# Design review: an antibody Fv against a Corallococcus WGR domain-containing protein

The target was a WGR domain-containing protein from Corallococcus, and the sequence used may represent a single domain of it. The site lay across a set of strands and their neighboring loops and helix, mixing hydrophobic side chains with charges of both signs.

Target sequence: MSHFLANEALRSVVLYHPKPTEGWRYAVYTRKGGILDGRLLDSTPSTSFDEAQARMEQKLVELFGRPSTLRWEETSPGWWTGEALDGEA

Starting Fv: VH: QVQLVQSGAEMKKPGSSVKVSCKASGGTFDIIVFDWVRQAPGQGLEWMGGINPEYDYTKYAEKFQGRLTITADRATNTAYMELSSLRFEDTAIYYCARLEYDPSYGKQKEYWGQGTLVTVSS VL: DIVMTQSPLSLPVTPGEPASISCRSNQSLIGSPDINNINWYLQRPGQSPQVLIYFVDFRSPGVPDRFSGSGSGTDFTLKISRVEAEDVGVYYCMQRLDNVATFGPGTKVDIK

Here is the predicted structure of the unmutated complex.
């Protein structure tokens, strides 16, 4: 809807299950230290990481107004970190 | 466990400046934000601004833009606020708060200092 | 500009009974309902504020389970299932996004 972070640069995003009974949550970190978190609405406890990742990347386009390229790594069980790759303009 | 210790109470004249320090003791986290919040006598909490010291990233409430400066020293784990052109209505308790994020685990912790009374009087 | 309101502003309570405090934002941040960065704080008399609830419904470590949060969009609620004497003080909601915070006016909870 709006590009709230259009003037910011993505550093990383964390994508995770906070509880076994909930869907996915996310935290977006900008390179200048901004923090934005929320929930992937319509996700459920059974939503796979691949689906959650796709929805999260779409949310990042909504927030930044442009696509991002990320390298994702599971940093602990149920917790993934996507690091922004340099060279995105 | 992190503890925040603020500098002592200040008595100031209108038109002068005050600088309050906030020293954190305890561990290191990947992302840290220091906030400054004040509370005038009998009133609620008012956010003034904050800083992410790693990136020297500072935000101020519009009301304080132009007379508030927030800084931090990562080496000493200390945040500072300086408020200039003091007025009688700046009499308040000034709190620092430290927000700590662990992005690998999505954890957040928040600690508050003891407060610093700043009294502005003739 | 985000404006937070709270209801009631003063809440006399009887120990052992439930209490409920409402918080309302004049708008959702950026118009997205999935962004719910509401925290709840308690300031006991003579003390610094302490966080009770993060992100609408996450209890901070050490906070008793009689405290719970709920809500979405622009409307949020803090509940105390059984009020105890140590629960007196002023309760604030706060909305935070991108390191910008806005506190509500506070709800003073006191024993009848």
């Amino acid at each position: 809807m709006s590009h709230f972070l259009a003037n910011e640069a993505l550093r990383s995003v964390v994508l995770y299950h906070p509880k076994p009974t909930e869907g996915w949550r996310y935290a977006v970190y900008t390179r200048k230290g901004g923090i934005l978190d929320g929930r992937l609405l319509d996700s459920t406890p059974s939503t796979s990481f691949d689906e959650a990742q796709a929805r999260m990347e779409q949310k990042l386009v909504e927030l930044f107004g442009r696509p991002s390229t990320l390298r994702w790594e599971e940093t602990s069980p149920g917790w993934w970190t996507g690091e922004a790759l340099d060279g995105e303009a | 466990q992190v503890q925040l210790v603020q500098s002592g109470a200040e008595m100031k004249k209108p038109g002068s400046s005050v600088k309050v320090s906030c020293k954190a003791s305890g561990g290191t986290f990947d992302i840290i934000v220091f906030d400054w919040v004040r509370q005038a006598p009998g009133q609620g909490l008012e956010w003034m601004g904050g800083i992410n010291p790693e990136y020297d990233y500072t935000k101020y409430a519009e009301k304080f833009q132009g007379r508030l400066t927030i800084t931090a020293d990562r080496a000493t784990n200390t945040a500072y606020m300086e408020l200039s052109s003091l007025r009688f209505e700046d009499t308040a308790i000034y709190y620092c708060a430290r927000l700590e994020y662990d992005p690998s685990y999505g954890k957040q912790k928040e600690y508050w200092g003891q407060g610093t009374l700043v009294t502005v009087s003739s | 500009d985000i404006v937070m309101t709270q209801s009631p502003l003063s809440l006399p309570v009887t120990p052992g009974e439930p209490a409920s405090i409402s918080c309302r934002s004049n708008q959702s941040l950026i118009g997205s309902p999935d962004i719910n960065n509401i925290n709840w704080y308690l300031q006991r008399p003579g003390q610094s504020p302490q966080v009770l609830i993060y992100f609408v419904d996450f209890r901070s470590p050490g906070v008793p389970d009689r405290f719970s949060g709920s809500g979405s969009g622009t409307d949020f609620t803090l509940k105390i299932s059984r009020v105890e004497a140590e629960d007196v003080g002023v309760y604030y909601c706060m909305q935070r996004l991108d390191n910008v915070a806005t506190f509500g006016p506070g709800t003073k909870v006191d024993i009848k």

Numbering runs sequentially along each chain rather than following an antibody scheme. All structures were modelled, and all effects on binding were predicted by scoring those models, not measured.

In the starting model, the heavy-chain loops rested on target Arg11, Tyr29, Arg31 and Lys32. The light-chain loops reached target Phe4 and Leu36 and formed salt bridges with target Arg25, Arg39 and Lys59. This Fv was the first working design.

## Step 1: Light-chain p.Asp98Leu

The CDR-L3 swap p.Asp98Leu scored above the starting design and was kept. The aspartate had sat close to the like charge of target Glu8. Leucine packed against target Phe4, Leu5, Glu8 and Gly34, and its backbone hydrogen-bonded to that of target Ile35. The gain probably came from both removing a repulsion and covering a partly hydrophobic patch.

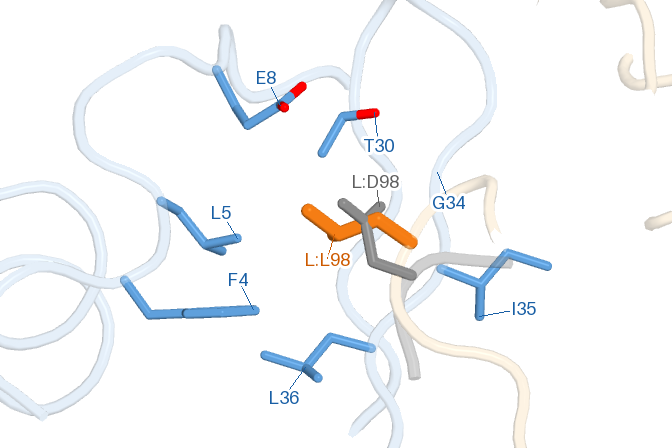
Light-chain p.Asp98Leu near target Phe4, Leu5, Glu8 and Ile35, with the old side chain gray, the new one orange and target residues blue. In every panel, a dashed line is a polar contact in that particular model; a bond that most other predictions lack is treated as absent in the text.

## Step 2: Light-chain p.Leu98Lys

With p.Leu98Lys, the Fv scored below the working design, so leucine stayed. Lysine might have been expected to pair with target Glu8, but it touched only target Phe4 and lost the backbone bond to Ile35. This patch apparently suited a nonpolar side chain better than either charge.

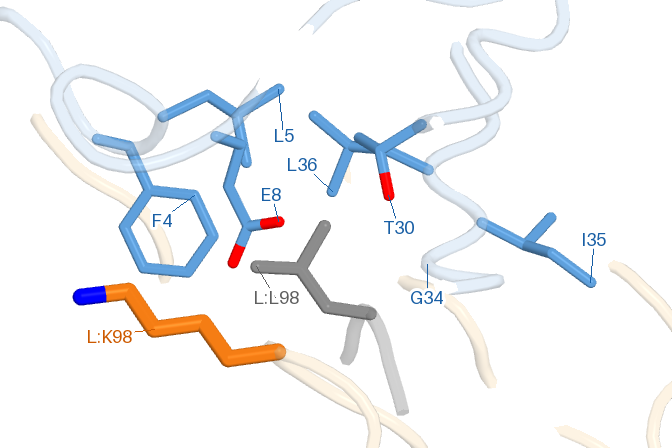
Light-chain p.Leu98Lys beside target Phe4, Leu5, Glu8 and Ile35.

## Step 3: Heavy-chain p.Asn52Ala; light-chain p.Ile30Leu, p.Asp34Arg and p.Leu97Ile

Together these swaps scored below the working design and were dropped. In CDR-L1, light-chain Asp34 had made a salt bridge with target Lys59, a hydrogen bond to Tyr26 and a backbone bond with Arg39. Arginine kept only the packing on target Leu41, and it brought positive charge to an already basic area.

Heavy-chain Ala52 lost target Lys32, and light-chain Leu30 lost target Phe4, which light-chain Ile97 still touched. Bonds from light-chain Asn36 and Asn99 to the target backbone also disappeared. The charge reversal was a plausible cause, though it was not isolated.

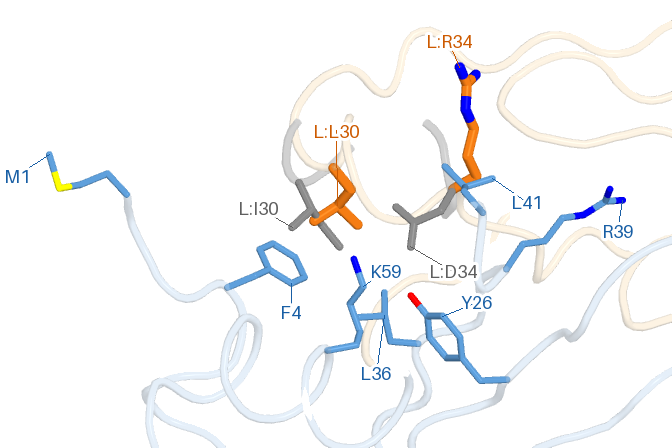
Light-chain p.Asp34Arg and p.Ile30Leu with target Phe4, Tyr26, Arg39, Leu41 and Lys59.

## Step 4: Light-chain p.Arg96Gly

The p.Arg96Gly variant scored below the working design and was set aside. This CDR-L3 arginine had only grazed target Ile35, and glycine made no lasting contact. Light-chain Leu97 gained packing on target Leu36, but light-chain Leu98 lost its backbone bond to target Ile35. The arginine may have helped hold the loop in shape, a role that flexible glycine would fill poorly.

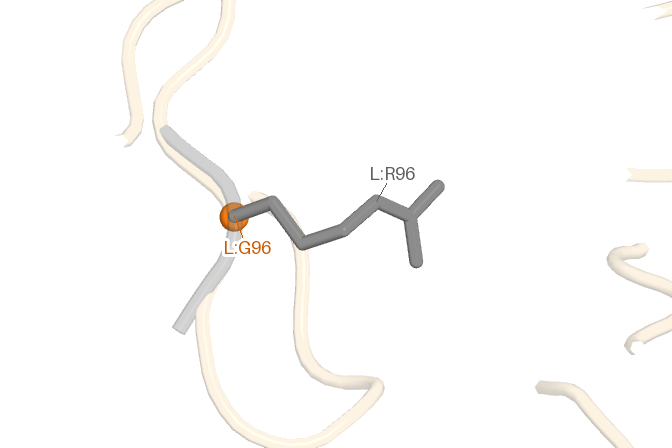
Light-chain p.Arg96Gly, with no target residue near enough to draw.

## Step 5: Light-chain p.Leu97Val

Shortening the next CDR-L3 residue with p.Leu97Val left the score about level, and leucine was retained. Both side chains packed on target Phe4, suggesting that this contact tolerated a smaller aliphatic group.

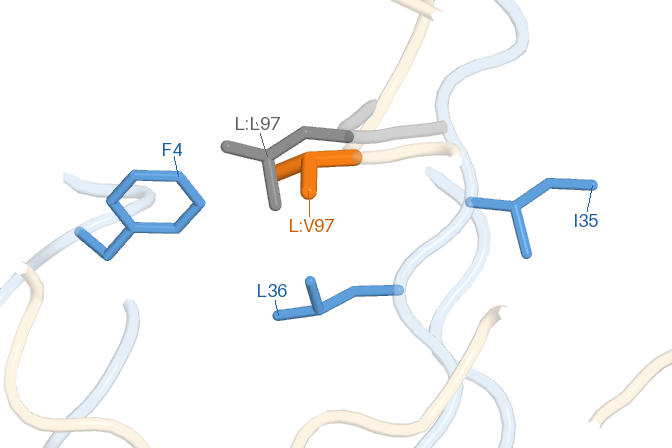
Light-chain p.Leu97Val near target Phe4, Ile35 and Leu36.

## Step 6: Light-chain p.Asn99Tyr

The CDR-L3 swap p.Asn99Tyr scored above the working design and was carried forward. Asparagine had hydrogen-bonded to the backbone of target Lys32 and Gly33. Tyrosine instead bonded to target Glu8 and Thr30 while packing on Glu8, Lys32, Gly33 and Gly34. Glycines leave the backbone exposed, which probably suited a flat ring with a polar tip.

Elsewhere, heavy-chain Ile32 gained packing on target Tyr29 and Ile35, and heavy-chain Lys107 on target Trp79, although light-chain Leu98 lost target Phe4.

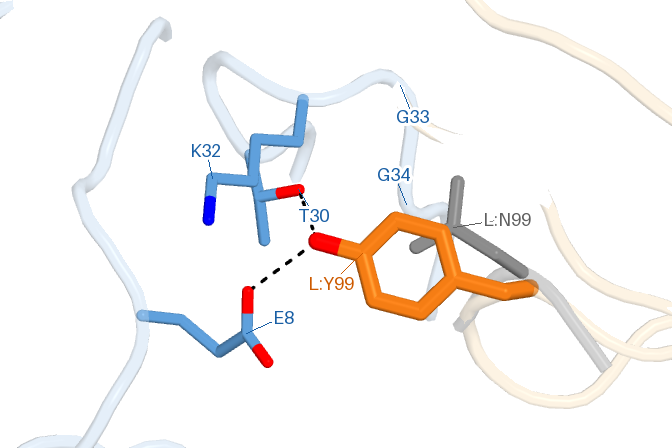
Light-chain p.Asn99Tyr with target Glu8, Thr30, Lys32, Gly33 and Gly34.

## Step 7: Heavy-chain p.Gly106Pro

In CDR-H3, p.Gly106Pro scored about even with the working design and was not adopted. Glycine had brushed target Val14, Tyr29, Trp79 and Thr81. Proline held no steady contact, and heavy-chain Gln108 lost its packing on target Tyr29. Stiffening the loop here brought no evident benefit.

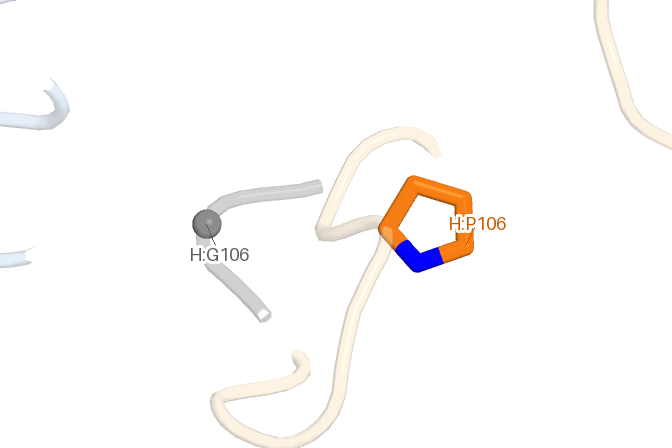
Heavy-chain p.Gly106Pro, with the old binder laid onto the new pose and no target residue close enough to draw.

## Step 8: Heavy-chain p.Pro103Leu

The CDR-H3 swap p.Pro103Leu scored below the working design, which kept its proline. That residue had only skimmed target Thr75, Thr81 and Glu83, whereas leucine packed on target Tyr29 and made a backbone hydrogen bond to Thr81.

Heavy-chain Ile31 and Asn52 and light-chain Leu98 also gained contacts, but heavy-chain Ile32 lost its packing on target Tyr29, Gly33 and Ile35. That loss, or the loss of proline's restraint on the loop, may have outweighed the gains.

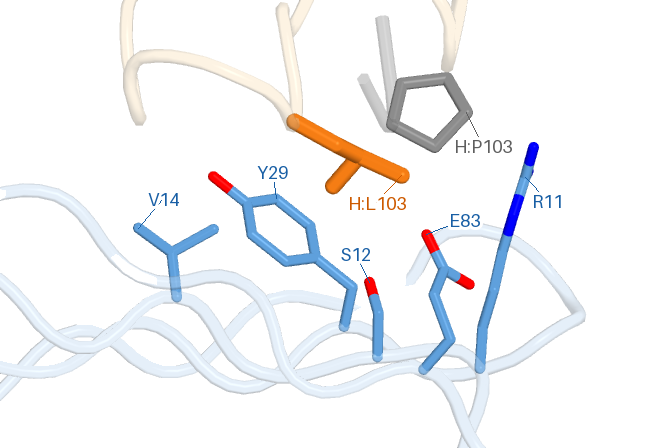
Heavy-chain p.Pro103Leu near target Arg11, Val14, Tyr29 and Glu83.

## Step 9: Light-chain p.Val56Leu

The score hardly moved with p.Val56Leu in CDR-L2, so valine remained. Either residue packed against target Arg25. Heavy-chain Asn52 picked up a hydrogen bond to the backbone of target Lys32, but neither this nor the extra bulk gave a clear advantage.

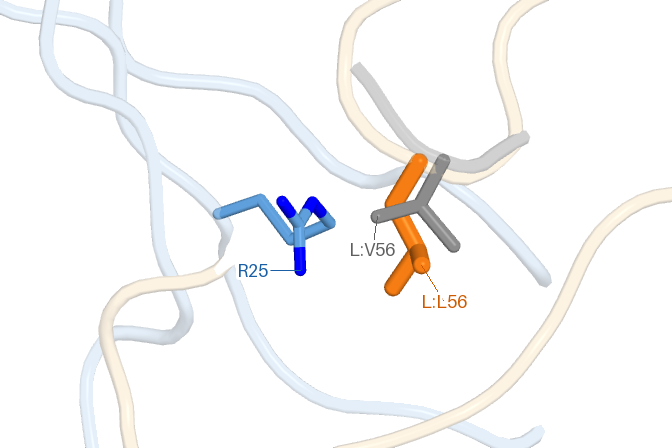
Light-chain p.Val56Leu beside target Arg25.

## Step 10: Light-chain p.Asn37Thr

The CDR-L1 swap p.Asn37Thr roughly matched the working design's score and was not kept. Asparagine had packed on target Leu36 and Asp37 and hydrogen-bonded to Asp37, while threonine kept only the packing on Asp37. Those hydrogen bonds apparently contributed little overall.

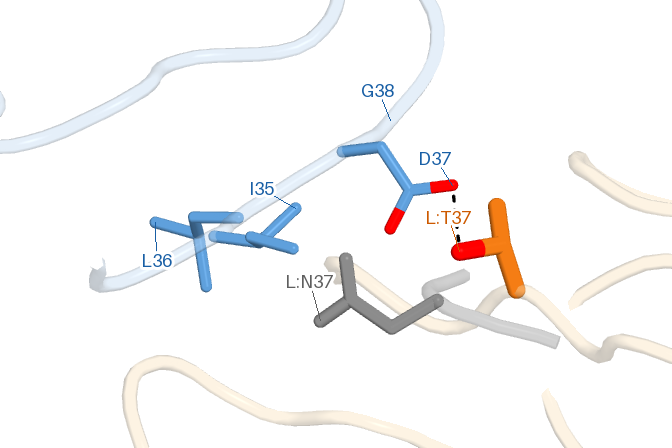
Light-chain p.Asn37Thr along target Ile35, Leu36, Asp37 and Gly38.

## Step 11: Heavy-chain p.Tyr57Trp, p.Pro103Gln and p.Tyr105Lys; light-chain p.Tyr99His

This combination scored below the working design and was discarded. The pose shifted, and light-chain His99 touched only target Gly34, without tyrosine's bonds to target Glu8 and Thr30. Heavy-chain Trp57 still packed on target Lys32, and heavy-chain Lys105 packed on target Trp79 where tyrosine had made a backbone hydrogen bond.

Heavy-chain Gln103 bonded to target Arg11 and Ser12 and packed on Tyr29. Despite other new heavy-chain contacts, heavy-chain Ile32 lost the same packing as in step 8. Both this and the reduced reach of light-chain His99 could have mattered.

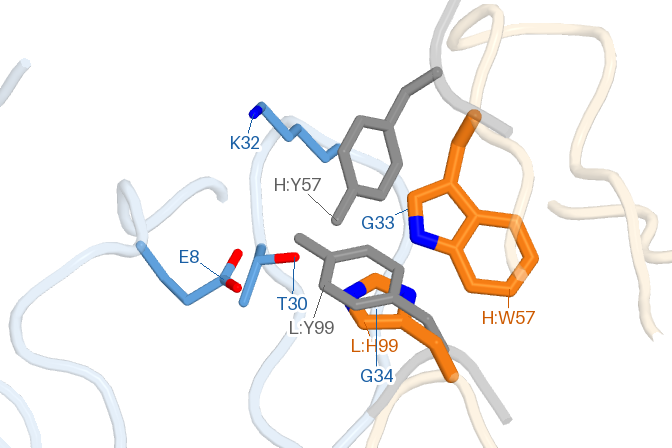
Light-chain p.Tyr99His and heavy-chain p.Tyr57Trp with target Glu8, Thr30, Lys32 and Gly34.

## Step 12: Light-chain p.Leu98Met

Substituting methionine through p.Leu98Met gave a score below the working design's, and leucine again stayed. At this stage leucine packed on target Leu5 and Gly34 and bonded to the Ile35 backbone. Methionine kept all of this and added target Phe4 and Glu8, so the contacts did not explain the result. Its greater flexibility may have carried a cost.

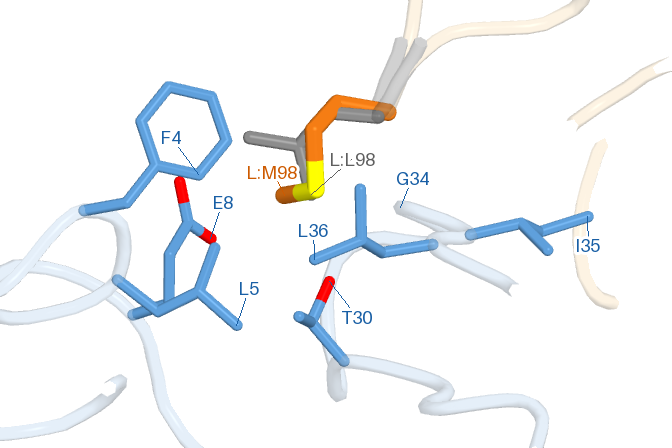
Light-chain p.Leu98Met near target Phe4, Leu5, Glu8 and Gly34.

## Step 13: Heavy-chain p.Tyr57His; light-chain p.Asp34Asn, p.Leu98Ile and p.Tyr99Asp

These swaps scored far below the working design and were rejected. The model could not place the Fv with confidence, so no new contacts could be read.

Light-chain Asn34 lacked the charge that had paired with target Lys59, and light-chain Asp99 put an acid where tyrosine had bonded to target Glu8. The other swaps altered residues that had packed on target Lys32, Leu5 and Gly34. Any of these could have contributed.

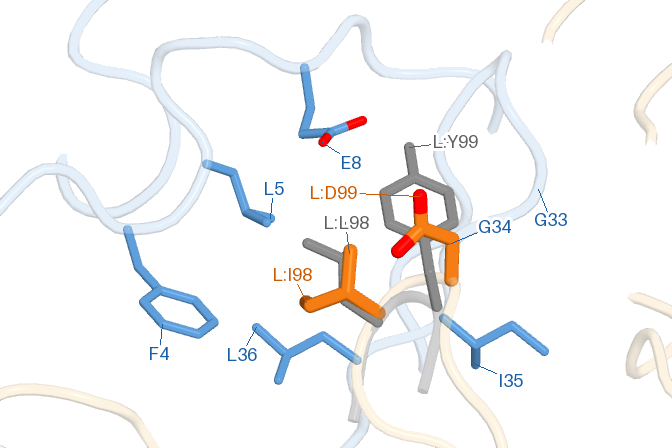
Light-chain p.Leu98Ile and p.Tyr99Asp with target Phe4, Leu5, Glu8, Gly34 and Ile35.

## Step 14: Heavy-chain p.Tyr55Lys; light-chain p.Asp34Leu, p.Asp57Ala and p.Arg96His

The resulting Fv scored far below the working design and was not pursued. Its position on the target was too uncertain to interpret.

Heavy-chain Lys55 introduced positive charge where tyrosine had packed on target Arg31 and Lys32. Light-chain Leu34 could not reproduce aspartate's side-chain bonds to target Tyr26 and Lys59. Light-chain Ala57 removed a like charge near target Glu22, and light-chain His96 replaced an arginine that by then packed on target Ile35. Their separate effects were unknown.

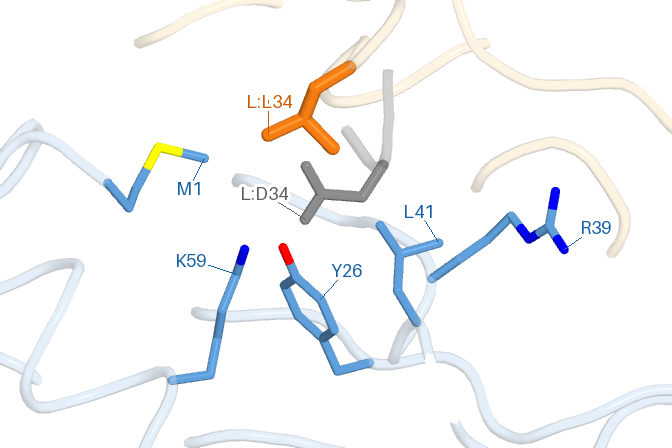
Light-chain p.Asp34Leu near target Tyr26, Arg39, Leu41 and Lys59, with the variant laid onto the earlier design's pose.

## Step 15: Heavy-chain p.Tyr55Glu and p.Glu100Asp; light-chain p.Ser32Pro and p.Pro33Ile

This set scored above the working design, and all four swaps were kept. Neither of the original CDR-L1 residues had made steady contact. Now light-chain Ile33 packed on target Leu36 and Leu63, a natural hydrophobic match, while light-chain Pro32 lightly touched target Lys59 and Glu62.

In CDR-H2, heavy-chain Glu55 kept the packing on target Arg31 and Lys32 and offered a complementary charge, though no salt bridge appeared. Heavy-chain position 100 stayed out of steady contact. Light-chain Phe58 gained target Tyr16 and Pro18, while light-chain Asn36 and Asn37 lost some contacts around target Leu36 and Asp37. No single swap could be credited.

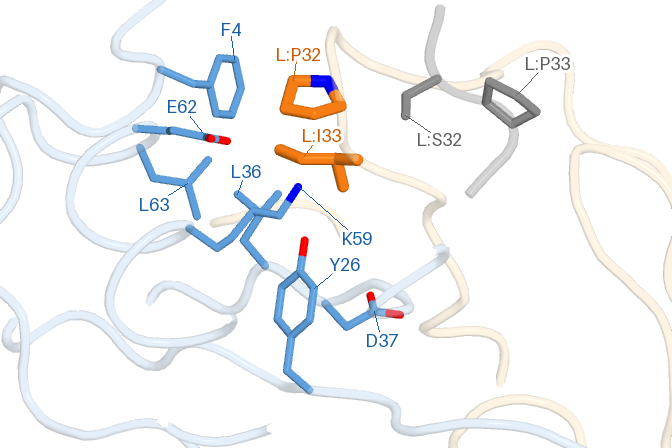
Light-chain p.Pro33Ile and p.Ser32Pro near target Leu36, Lys59, Glu62 and Leu63, with the old binder laid onto the new pose.

## Step 16: Light-chain p.Ile30Leu

On its own, p.Ile30Leu in CDR-L1 scored about level with the working design, and isoleucine was retained. Leucine lost the packing on target Phe4. Light-chain Ile33 also lost target Leu63 and heavy-chain Gln108 lost target Tyr29, while light-chain Asp34 gained packing on target Arg39. The level score suggested that this swap was not the main problem in step 3, although the background differed.

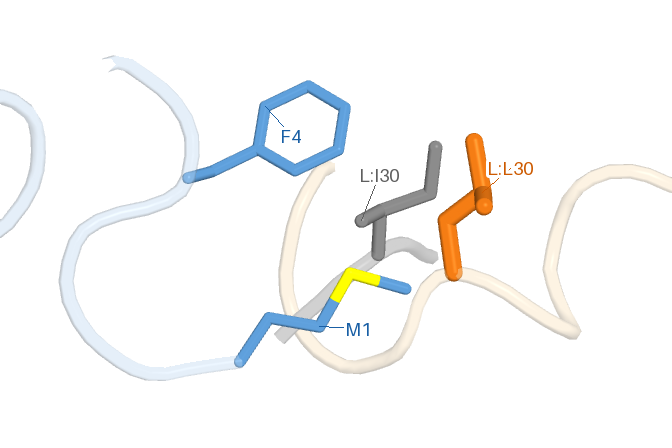
Light-chain p.Ile30Leu beside target Met1 and Phe4.

## The resulting design

The best design was the one from step 15, which scored far above the start and had a confidently predicted interface. It carried heavy-chain p.Tyr55Glu and p.Glu100Asp and light-chain p.Ser32Pro, p.Pro33Ile, p.Asp98Leu and p.Asn99Tyr.

Final Fv: VH: QVQLVQSGAEMKKPGSSVKVSCKASGGTFDIIVFDWVRQAPGQGLEWMGGINPEEDYTKYAEKFQGRLTITADRATNTAYMELSSLRFEDTAIYYCARLDYDPSYGKQKEYWGQGTLVTVSS VL: DIVMTQSPLSLPVTPGEPASISCRSNQSLIGPIDINNINWYLQRPGQSPQVLIYFVDFRSPGVPDRFSGSGSGTDFTLKISRVEAEDVGVYYCMQRLLYVATFGPGTKVDIK

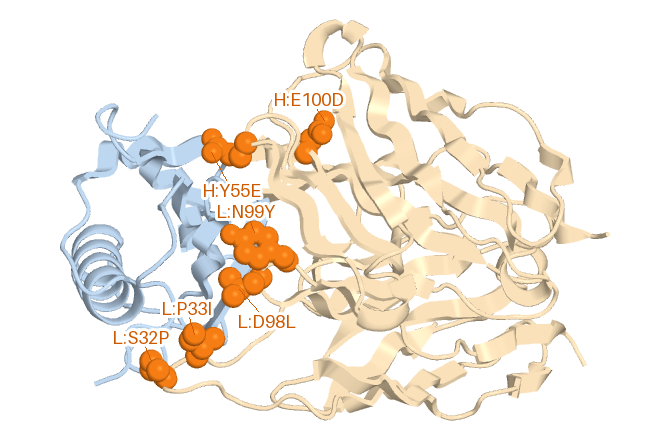
The whole final complex, with the target pale blue, the binder pale orange and side chains that differ from the start as orange spheres.

## What the predictions favored for this target

The clearest preferences lay in CDR-L3. At light-chain position 98, the predictions favored leucine against target Phe4 and Leu5, with a backbone bond to Ile35, over aspartate, lysine or methionine. At light-chain position 99, they favored tyrosine lying across target Lys32 to Gly34 and bonding to Glu8 and Thr30. Light-chain Arg96 was preferred to glycine.

The models also placed acids by the target's basic residues: light-chain Asp34 with target Arg39, light-chain Asp57 with target Lys19 and Arg25, and heavy-chain Asp30 with target Arg11. Every variant lacking light-chain Asp34 scored lower, though each carried other swaps. Heavy-chain Glu55 beside target Arg31 and Lys32, and hydrophobic light-chain Ile33 on target Leu36 and Leu63, were supported only as part of a group.

The predictions argued against an acid facing target Glu8, and against replacing heavy-chain Pro103 at the expense of heavy-chain Ile32's packing on target Tyr29, Gly33 and Ile35. Conservative swaps at light-chain positions 30, 37, 56 and 97 changed little, and added contacts alone did not reliably improve predicted binding.